# Minibinder variants against an ABM domain-containing protein

The target is an ABM domain-containing protein from Dikarya.

Target sequence: MARKQCTLFVTFYIKPGMIEEWKEAHRPVWAACAAEPECLLFDVFNDPKQPGVFRLLEVWNESREWFETKQLTKPYYETLWAKSKPTWEKEFEIEYFERLGEGCSYREGYLEGGKAMG

Starting binder: SEAKSAAASFFLEVMYKAGKELGYEDDLLLEVSSDSLMSLIMNRFSGDDSDSDENLREYVRWMVRQLRRVLIRKIGRRAARRFIRELVRLLQ

Structure prediction before any mutation:
Amino acid sequence: MARKQCTLFVTFYIKPGMIEEWKEAHRPVWAACAAEPECLLFDVFNDPKQPGVFRLLEVWNESREWFETKQLTKPYYETLWAKSKPTWEKEFEIEYFERLGEGCSYREGYLEGGKAMG
Amino acid sequence: SEAKSAAASFFLEVMYKAGKELGYEDDLLLEVSSDSLMSLIMNRFSGDDSDSDENLREYVRWMVRQLRRVLIRKIGRRAARRFIRELVRLLQ
């Protein structure tokens, strides 16, 4: 019944010439979020048909209210928004979901696919 | 800054408290919170970066203005005025 594990999809729409600038602005916060004890899952996806469209999947071990009042207000977001905003084609979007509590599975190879191939 | 971050966190907590005391449902308060956060992100606070008491009070007043705009859209001008009055009371 009570599903505290807040799930969110965040979509960024980035100007064609500014994708690397956007990534550089966000990498420190991706790392900071992934290090938070409440962060259960953090991953970044790109739409291959729309190179400037990025979507994040985040699962936090707390409610949406907690996420918005306690996590999104952390100081490291201020630097992020200042550096990221000039790269946006349009405003990013956040969509919130609750975990259903069933149908979940996970394999160790997931993490390998999420690391840079470089 | 950490001071502005703490002020924003407290501000949003007080917003939820004010809304619940006035009888608003959680779904509406979540929408108001999310829209307020987006407004704070999209609109630049024009004060300096200092954590002086005066600058922090100006930051809170700016956040109140962002919230008021969101509330007017969601619940109308009269209800927004009532909500803001309760919020300000709780911030003191």

All structures and binding outcomes here are a computer model's predictions, not measurements.

## Trial 1: L to N at position 12

In the starting design, the first incumbent, L12 on helix 1 rests against target T69. The mutation is predicted to be very harmful. The variant cannot be placed confidently, so its contacts are unknown, but a polar amide probably replaces leucine poorly against threonine's methyl group.

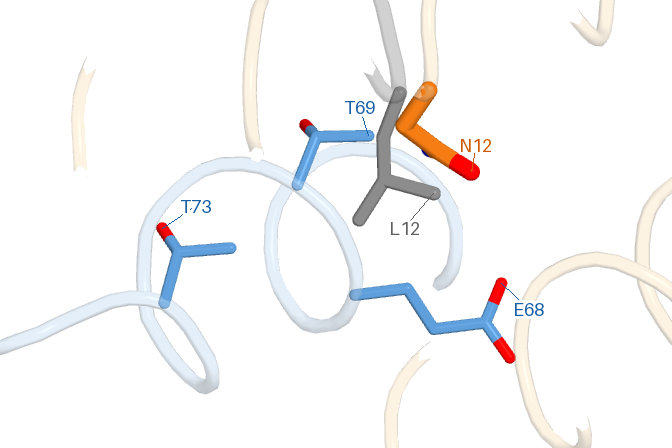
L to N at position 12, with the old side chain gray, the new one orange, and target E68, T69 and T73 blue. Throughout, dashed lines are the polar contacts of just the one model drawn; the description keeps to bonds found in a majority of the models.

## Trial 2: S to V at position 5, L to Y at 37, M to N at 42

Binder S5 hydrogen-bonds to the target's T73 backbone and touches P75. On helix 2, L37 meets target E68 and L72, while M42 covers W88, E91 and F92. This variant scores below the incumbent and has no reliable pose. Valine lacks serine's hydroxyl and asparagine offers little nonpolar surface, but no single mutation can be blamed.

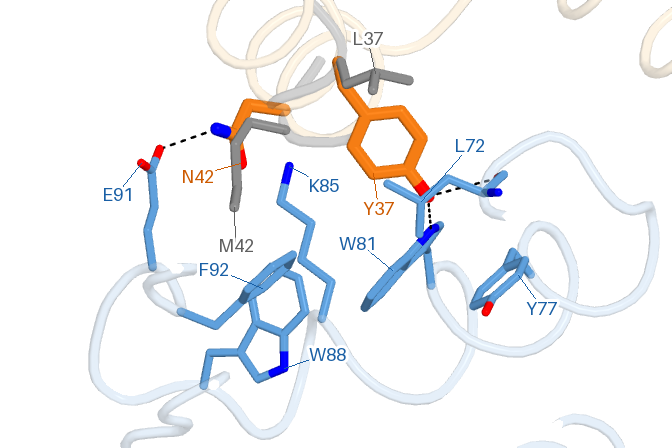
M to N at position 42 and L to Y at 37, with target L72, W81, W88, E91 and F92.

## Trial 3: S to Y at positions 1 and 9, Y to N at 16

Binder S1 makes a backbone hydrogen bond with target E78. S9 bonds to target K70 and the T69 backbone, and Y16 lies against E65 and T69. The combination comes out far behind in the prediction, with its placement uncertain. Crowding at position 9 or loss of the ring at 16 could be responsible.

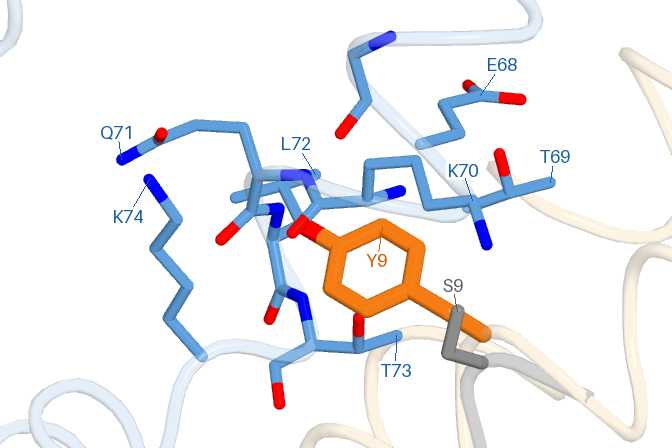
S to Y at position 9, overlaid on the incumbent's pose, with target residues F67 through K74.

## Trial 4: L to A at position 12, S to N at 33, S to R at 34

Binder L12 touches target T69. Both serines hydrogen-bond to target E68, and S34 also bonds to R64. Together the mutations are expected to hurt. No dependable pose emerges, though alanine may leave a gap and arginine may repel target R64.

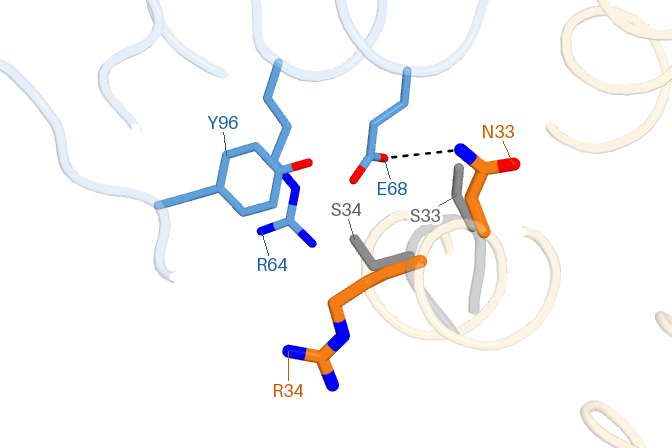
S to N at position 33 and S to R at 34, with target R64, E68 and Y96.

## Trial 5: S to Q at position 9, L to I at 37

Binder S9 hydrogen-bonds to target T69 and K70, while L37 sits against E68 and L72. The pair scores far below the incumbent, leaving the binding geometry unresolved. Glutamine may be too long for serine's bonds, or isoleucine's branching near the backbone may fit badly.

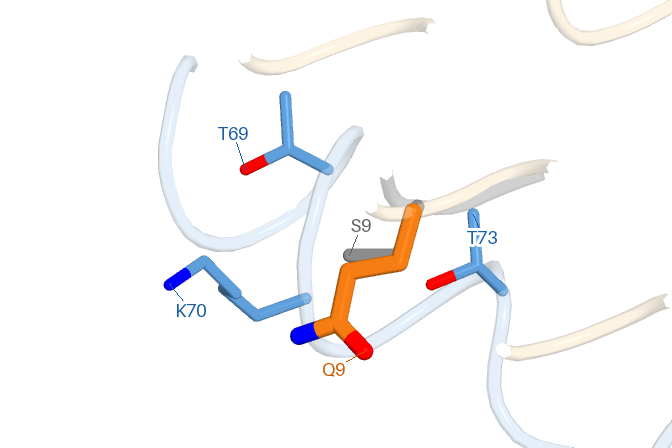
S to Q at position 9, with target T69, K70 and T73.

## Trial 6: E to D at position 2, L to K at 12, I to T at 41

Binder E2 touches target P75, L12 meets T69, and I41 nestles against W81 and F92. The prediction puts this variant far behind, without a trustworthy pose. Making two hydrophobic contact residues polar is a plausible cause, although the effects cannot be separated.

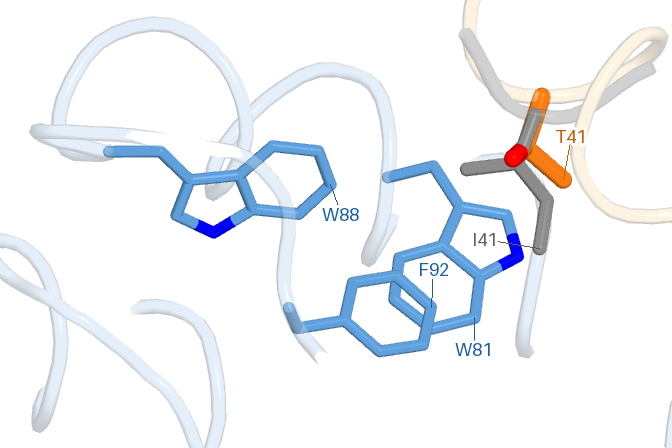
I to T at position 41, overlaid on the incumbent's pose, with target W81, W88 and F92.

## Trial 7: L to N at position 37

Binder L37 leans on target E68 and L72. This mutation alone is expected to hurt greatly. The new contacts are uncertain, but asparagine is probably too short and polar to cover target L72.

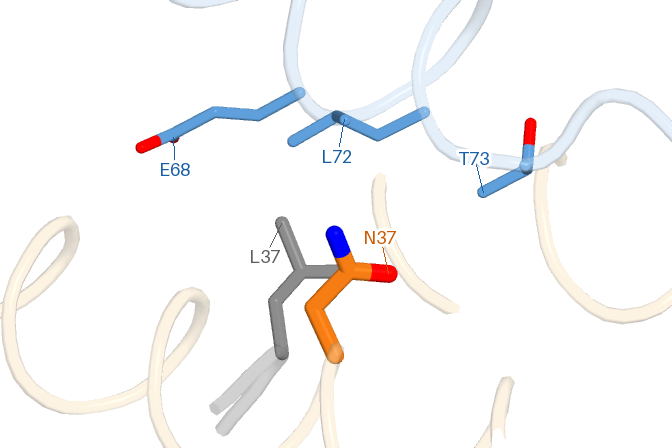
L to N at position 37, with target E68, L72 and T73.

## Trial 8: L to D at position 12

The binder's leucine here contacts target T69. Aspartate scores far below it and yields no convincing pose. It removes nonpolar surface and may bring negative charge near target E65 and E68. Since neutral asparagine also fares badly, lost packing is the likelier shared cause.

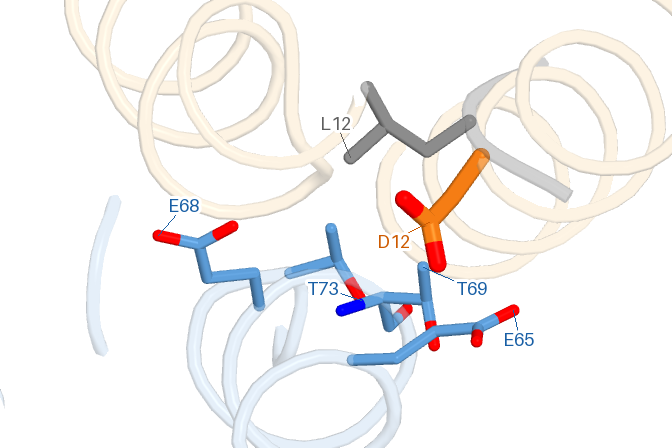
L to D at position 12, overlaid on the incumbent's pose, with target E65, E68, T69 and T73.

## Trial 9: L to F at position 30, L to R at 37, V to T at 64

Binder L30 touches target R64 and makes a backbone hydrogen bond with it, while L37 meets E68 and L72. The binder's V64, on helix 3, has no lasting target contact. The variant scores about level with the incumbent and is not kept.

F30 retains both interactions, R37 still touches target L72, and T64 finds no steady partner. Arginine's long hydrocarbon stem may partly stand in for leucine where asparagine cannot.

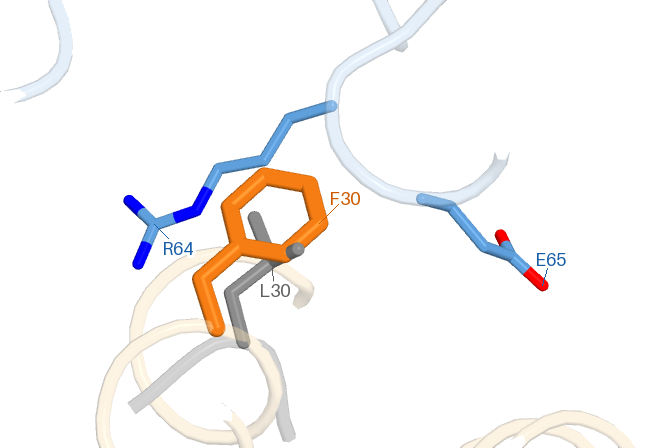
L to F at position 30, with target R64 and E65.

## Trial 10: E to I at position 2

Binder E2, at the start of helix 1, rests on target P75. The mutation is predicted to be harmless but brings no gain, so the starting design stays. I2 only grazes P75, suggesting that this contact matters little.

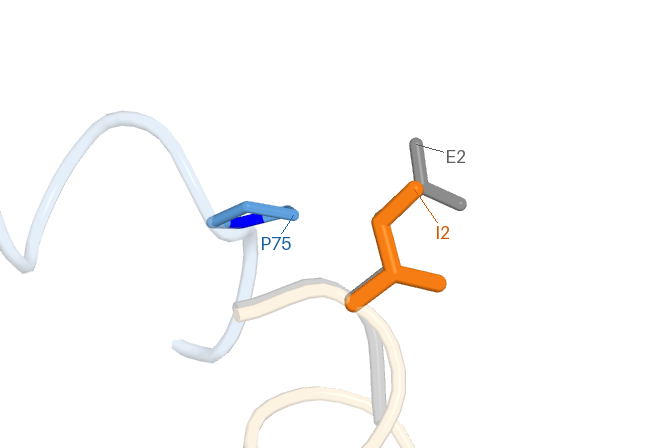
E to I at position 2, with target P75.

## Trial 11: A to S at position 8, Y to F at 16

Binder A8 touches target T73, and Y16 lies across E65 and T69. The pair comes out far ahead in the prediction and becomes the incumbent.

Both new residues keep those partners, while binder M42 loses contact with target F92. The contacts do not explain the gain. Phenylalanine may pack without the cost of burying a hydroxyl, but this trial alone cannot assign credit.

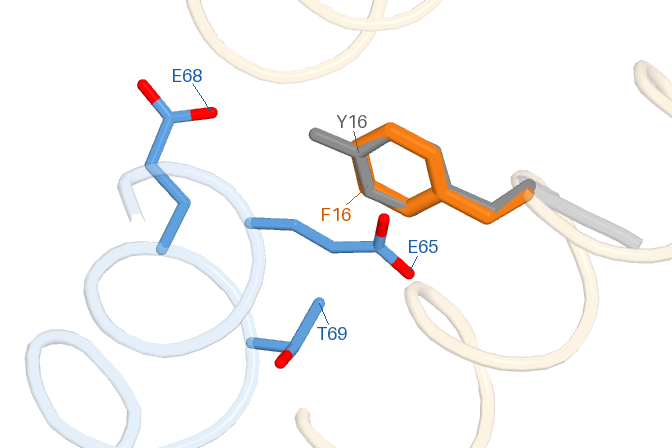
Y to F at position 16, with target E65, E68 and T69.

## Trial 12: L to W at position 30

Binder L30 now touches target E65 as well as R64, its backbone hydrogen bond partner. Tryptophan is predicted to be very harmful. W30 still meets R64 but loses the bond and the E65 contact, perhaps because its large ring pushes the helix away.

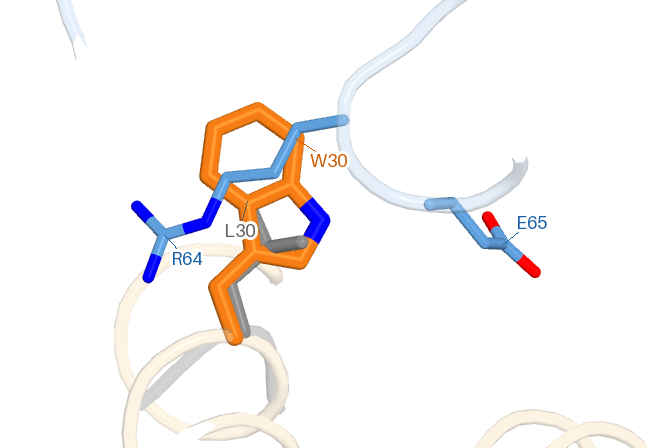
L to W at position 30, with target R64 and E65.

## Trial 13: D to E at position 26

Binder D26, on helix 2, has no consistent contact with the target. The mutation is expected to help and is carried forward. E26 sits near the like-charged target E65, which does not explain an improvement. Glutamate's greater preference for helices is one possible reason.

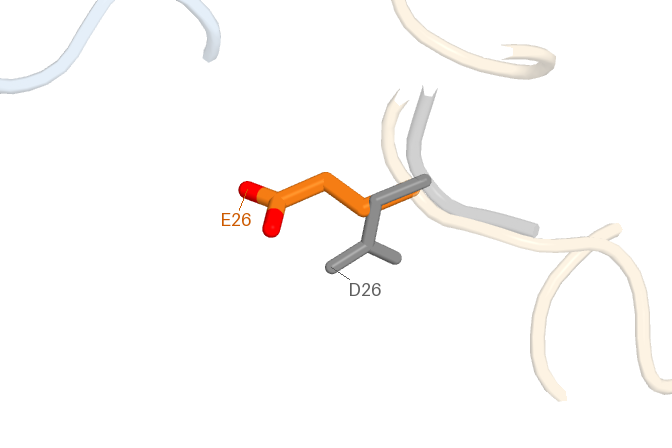
D to E at position 26, with no target residue close enough to draw.

## Trial 14: S to A at position 8

Binder S8 sits against target T73. Restoring alanine leaves the prediction essentially unchanged, so the incumbent keeps serine. A8 makes the same contact. The hydroxyl thus seems dispensable, which points to F16 as the source of the gain in trial 11.

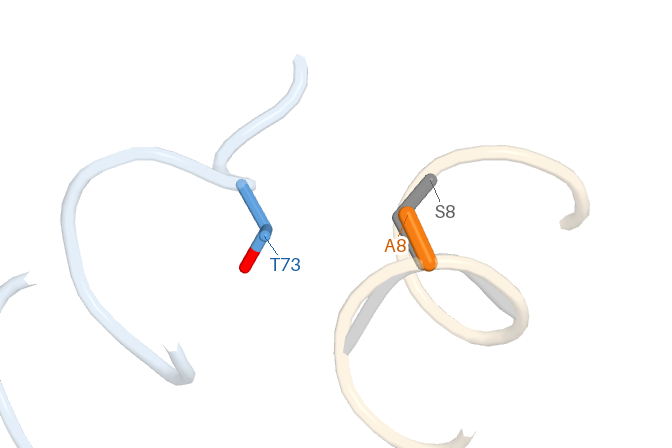
S to A at position 8, with target T73.

## Trial 15: S to A at position 8, K to R at 20, R to G at 44

Binder S8 touches target T73, K20 on helix 1 forms a salt bridge with target E65, and the binder's loop residue R44 has no steady target partner. This variant scores above the incumbent and replaces it.

A8 and R20 preserve those interactions, and G44 brushes target K85. Binder E13 stops packing against target K70 but keeps their salt bridge. Since the position 8 mutation is neutral alone, the gain probably involves arginine's broader charged group at 20, a more flexible loop at 44, or both.

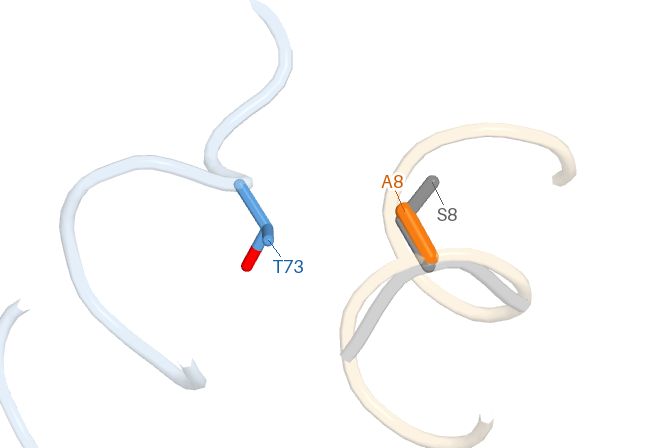
S to A at position 8, beside target T73.

## Trial 16: L to F at position 30, I to L at 41

Binder L30 contacts target R64 and E65, and I41 now reaches W81, W88 and F92. They also make backbone hydrogen bonds with target R64 and K85, respectively. The pair is expected to hurt badly.

F30 keeps its packing, but L41 touches only W81, and both backbone bonds disappear. Binder S34 also loses a backbone bond with target E68, and M38 leaves E91. Position 41 is the stronger suspect, since F30 appears tolerated in trial 9, though in a different background.

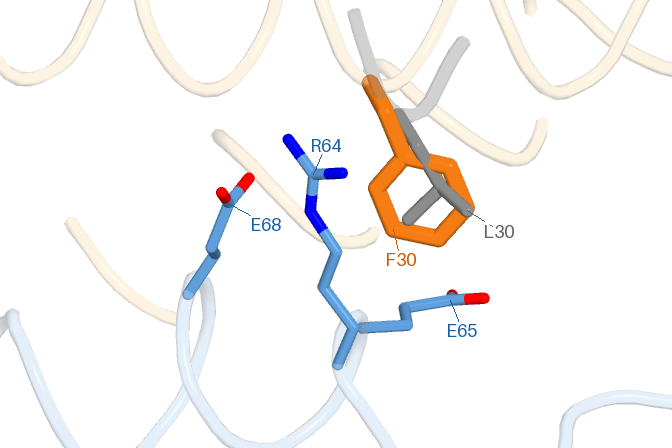
L to F at position 30, with target R64, E65 and E68.

## Trial 17: L to R at position 37

In the incumbent, L37 rests against target E68. Arginine comes out behind in the prediction. R37 forms a salt bridge with E68, touches L72 and hydrogen-bonds to both residues' backbones, while binder S34 loses its backbone bond with E68. The added contacts may not repay that loss and the cost of stripping water from a charge.

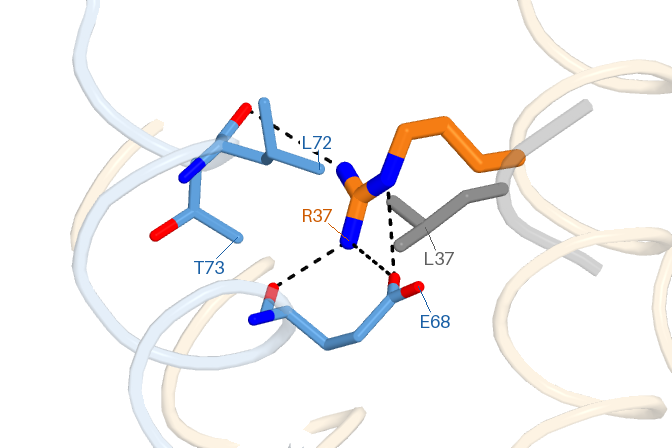
L to R at position 37, with target E68, L72 and T73.

## Trial 18: S to D at position 33

Binder S33 hydrogen-bonds to target E68. The mutation is predicted to be harmful. D33 still touches E68, but an acid now faces an acid, so repulsion is the likely cause. Binder S34 also loses its backbone bond with E68, and M38 its contact with target E91.

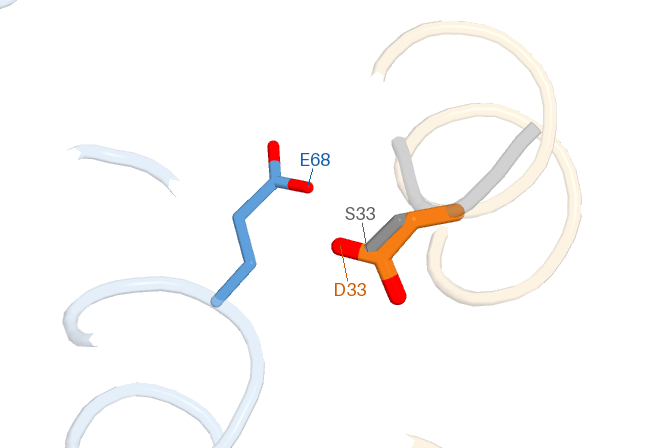
S to D at position 33, with target E68.

## Trial 19: F to K at position 16, M to F at 42

Binder F16 covers target E65 and T69, while M42 meets W88 and E91. The variant scores far below the incumbent.

K16 forms a salt bridge with target E65 and a hydrogen bond with T69. F42 adds contact with target F92 and a backbone bond with K85, and binder S5 and L37 pick up K74 and L72. However, binder L30 loses both interactions with target R64, and E26 moves away from E65. The binder may shift unfavorably, though neither mutation is tested alone.

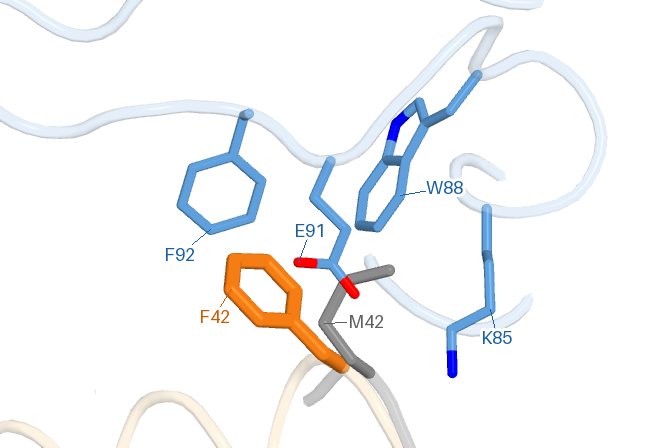
M to F at position 42, with target K85, W88, E91 and F92.

## Final design: Y to F at position 16, K to R at 20, D to E at 26, R to G at 44

The best design is that of trial 15, which comes out far ahead of the start in the prediction and has a confidently modelled interface.

Final sequence: SEAKSAAASFFLEVMFKAGRELGYEEDLLLEVSSDSLMSLIMNGFSGDDSDSDENLREYVRWMVRQLRRVLIRKIGRRAARRFIRELVRLLQ

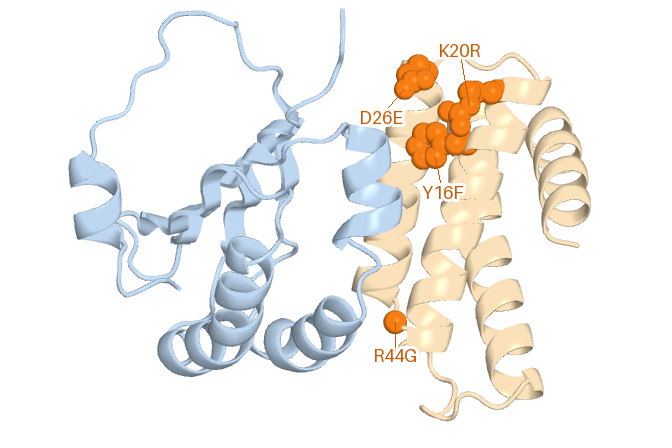
The final complex, with the target pale blue, the binder pale orange, and side chains that differ from the start as orange spheres.

## What the predictions favor

On binder helix 1, the predictions favor nonpolar L12 and F16 over target T69, with phenylalanine apparently preferred to tyrosine. Small S5 and S9 supply hydrogen bonds to the target backbone, and E13 and R20 pair with target K70 and E65, although none of these four is tested alone. Position 8 accepts alanine or serine, and position 2 glutamate or isoleucine.

On helix 2, they favor glutamate at 26, leucines at 30 and 37, and small hydrogen bond donors at 33 and 34 facing target E68. Hydrophobic M38, I41 and M42 cover the target's aromatic patch of W81, W88 and F92, where isoleucine's shape may matter.

The mutations to avoid are short polar residues at binder positions 12 and 37, tryptophan at 30, and an acid at 33. Extra polar contacts are no guarantee of better predicted binding: variants with K16 or R37 gain salt bridges yet score below the design with nonpolar side chains there.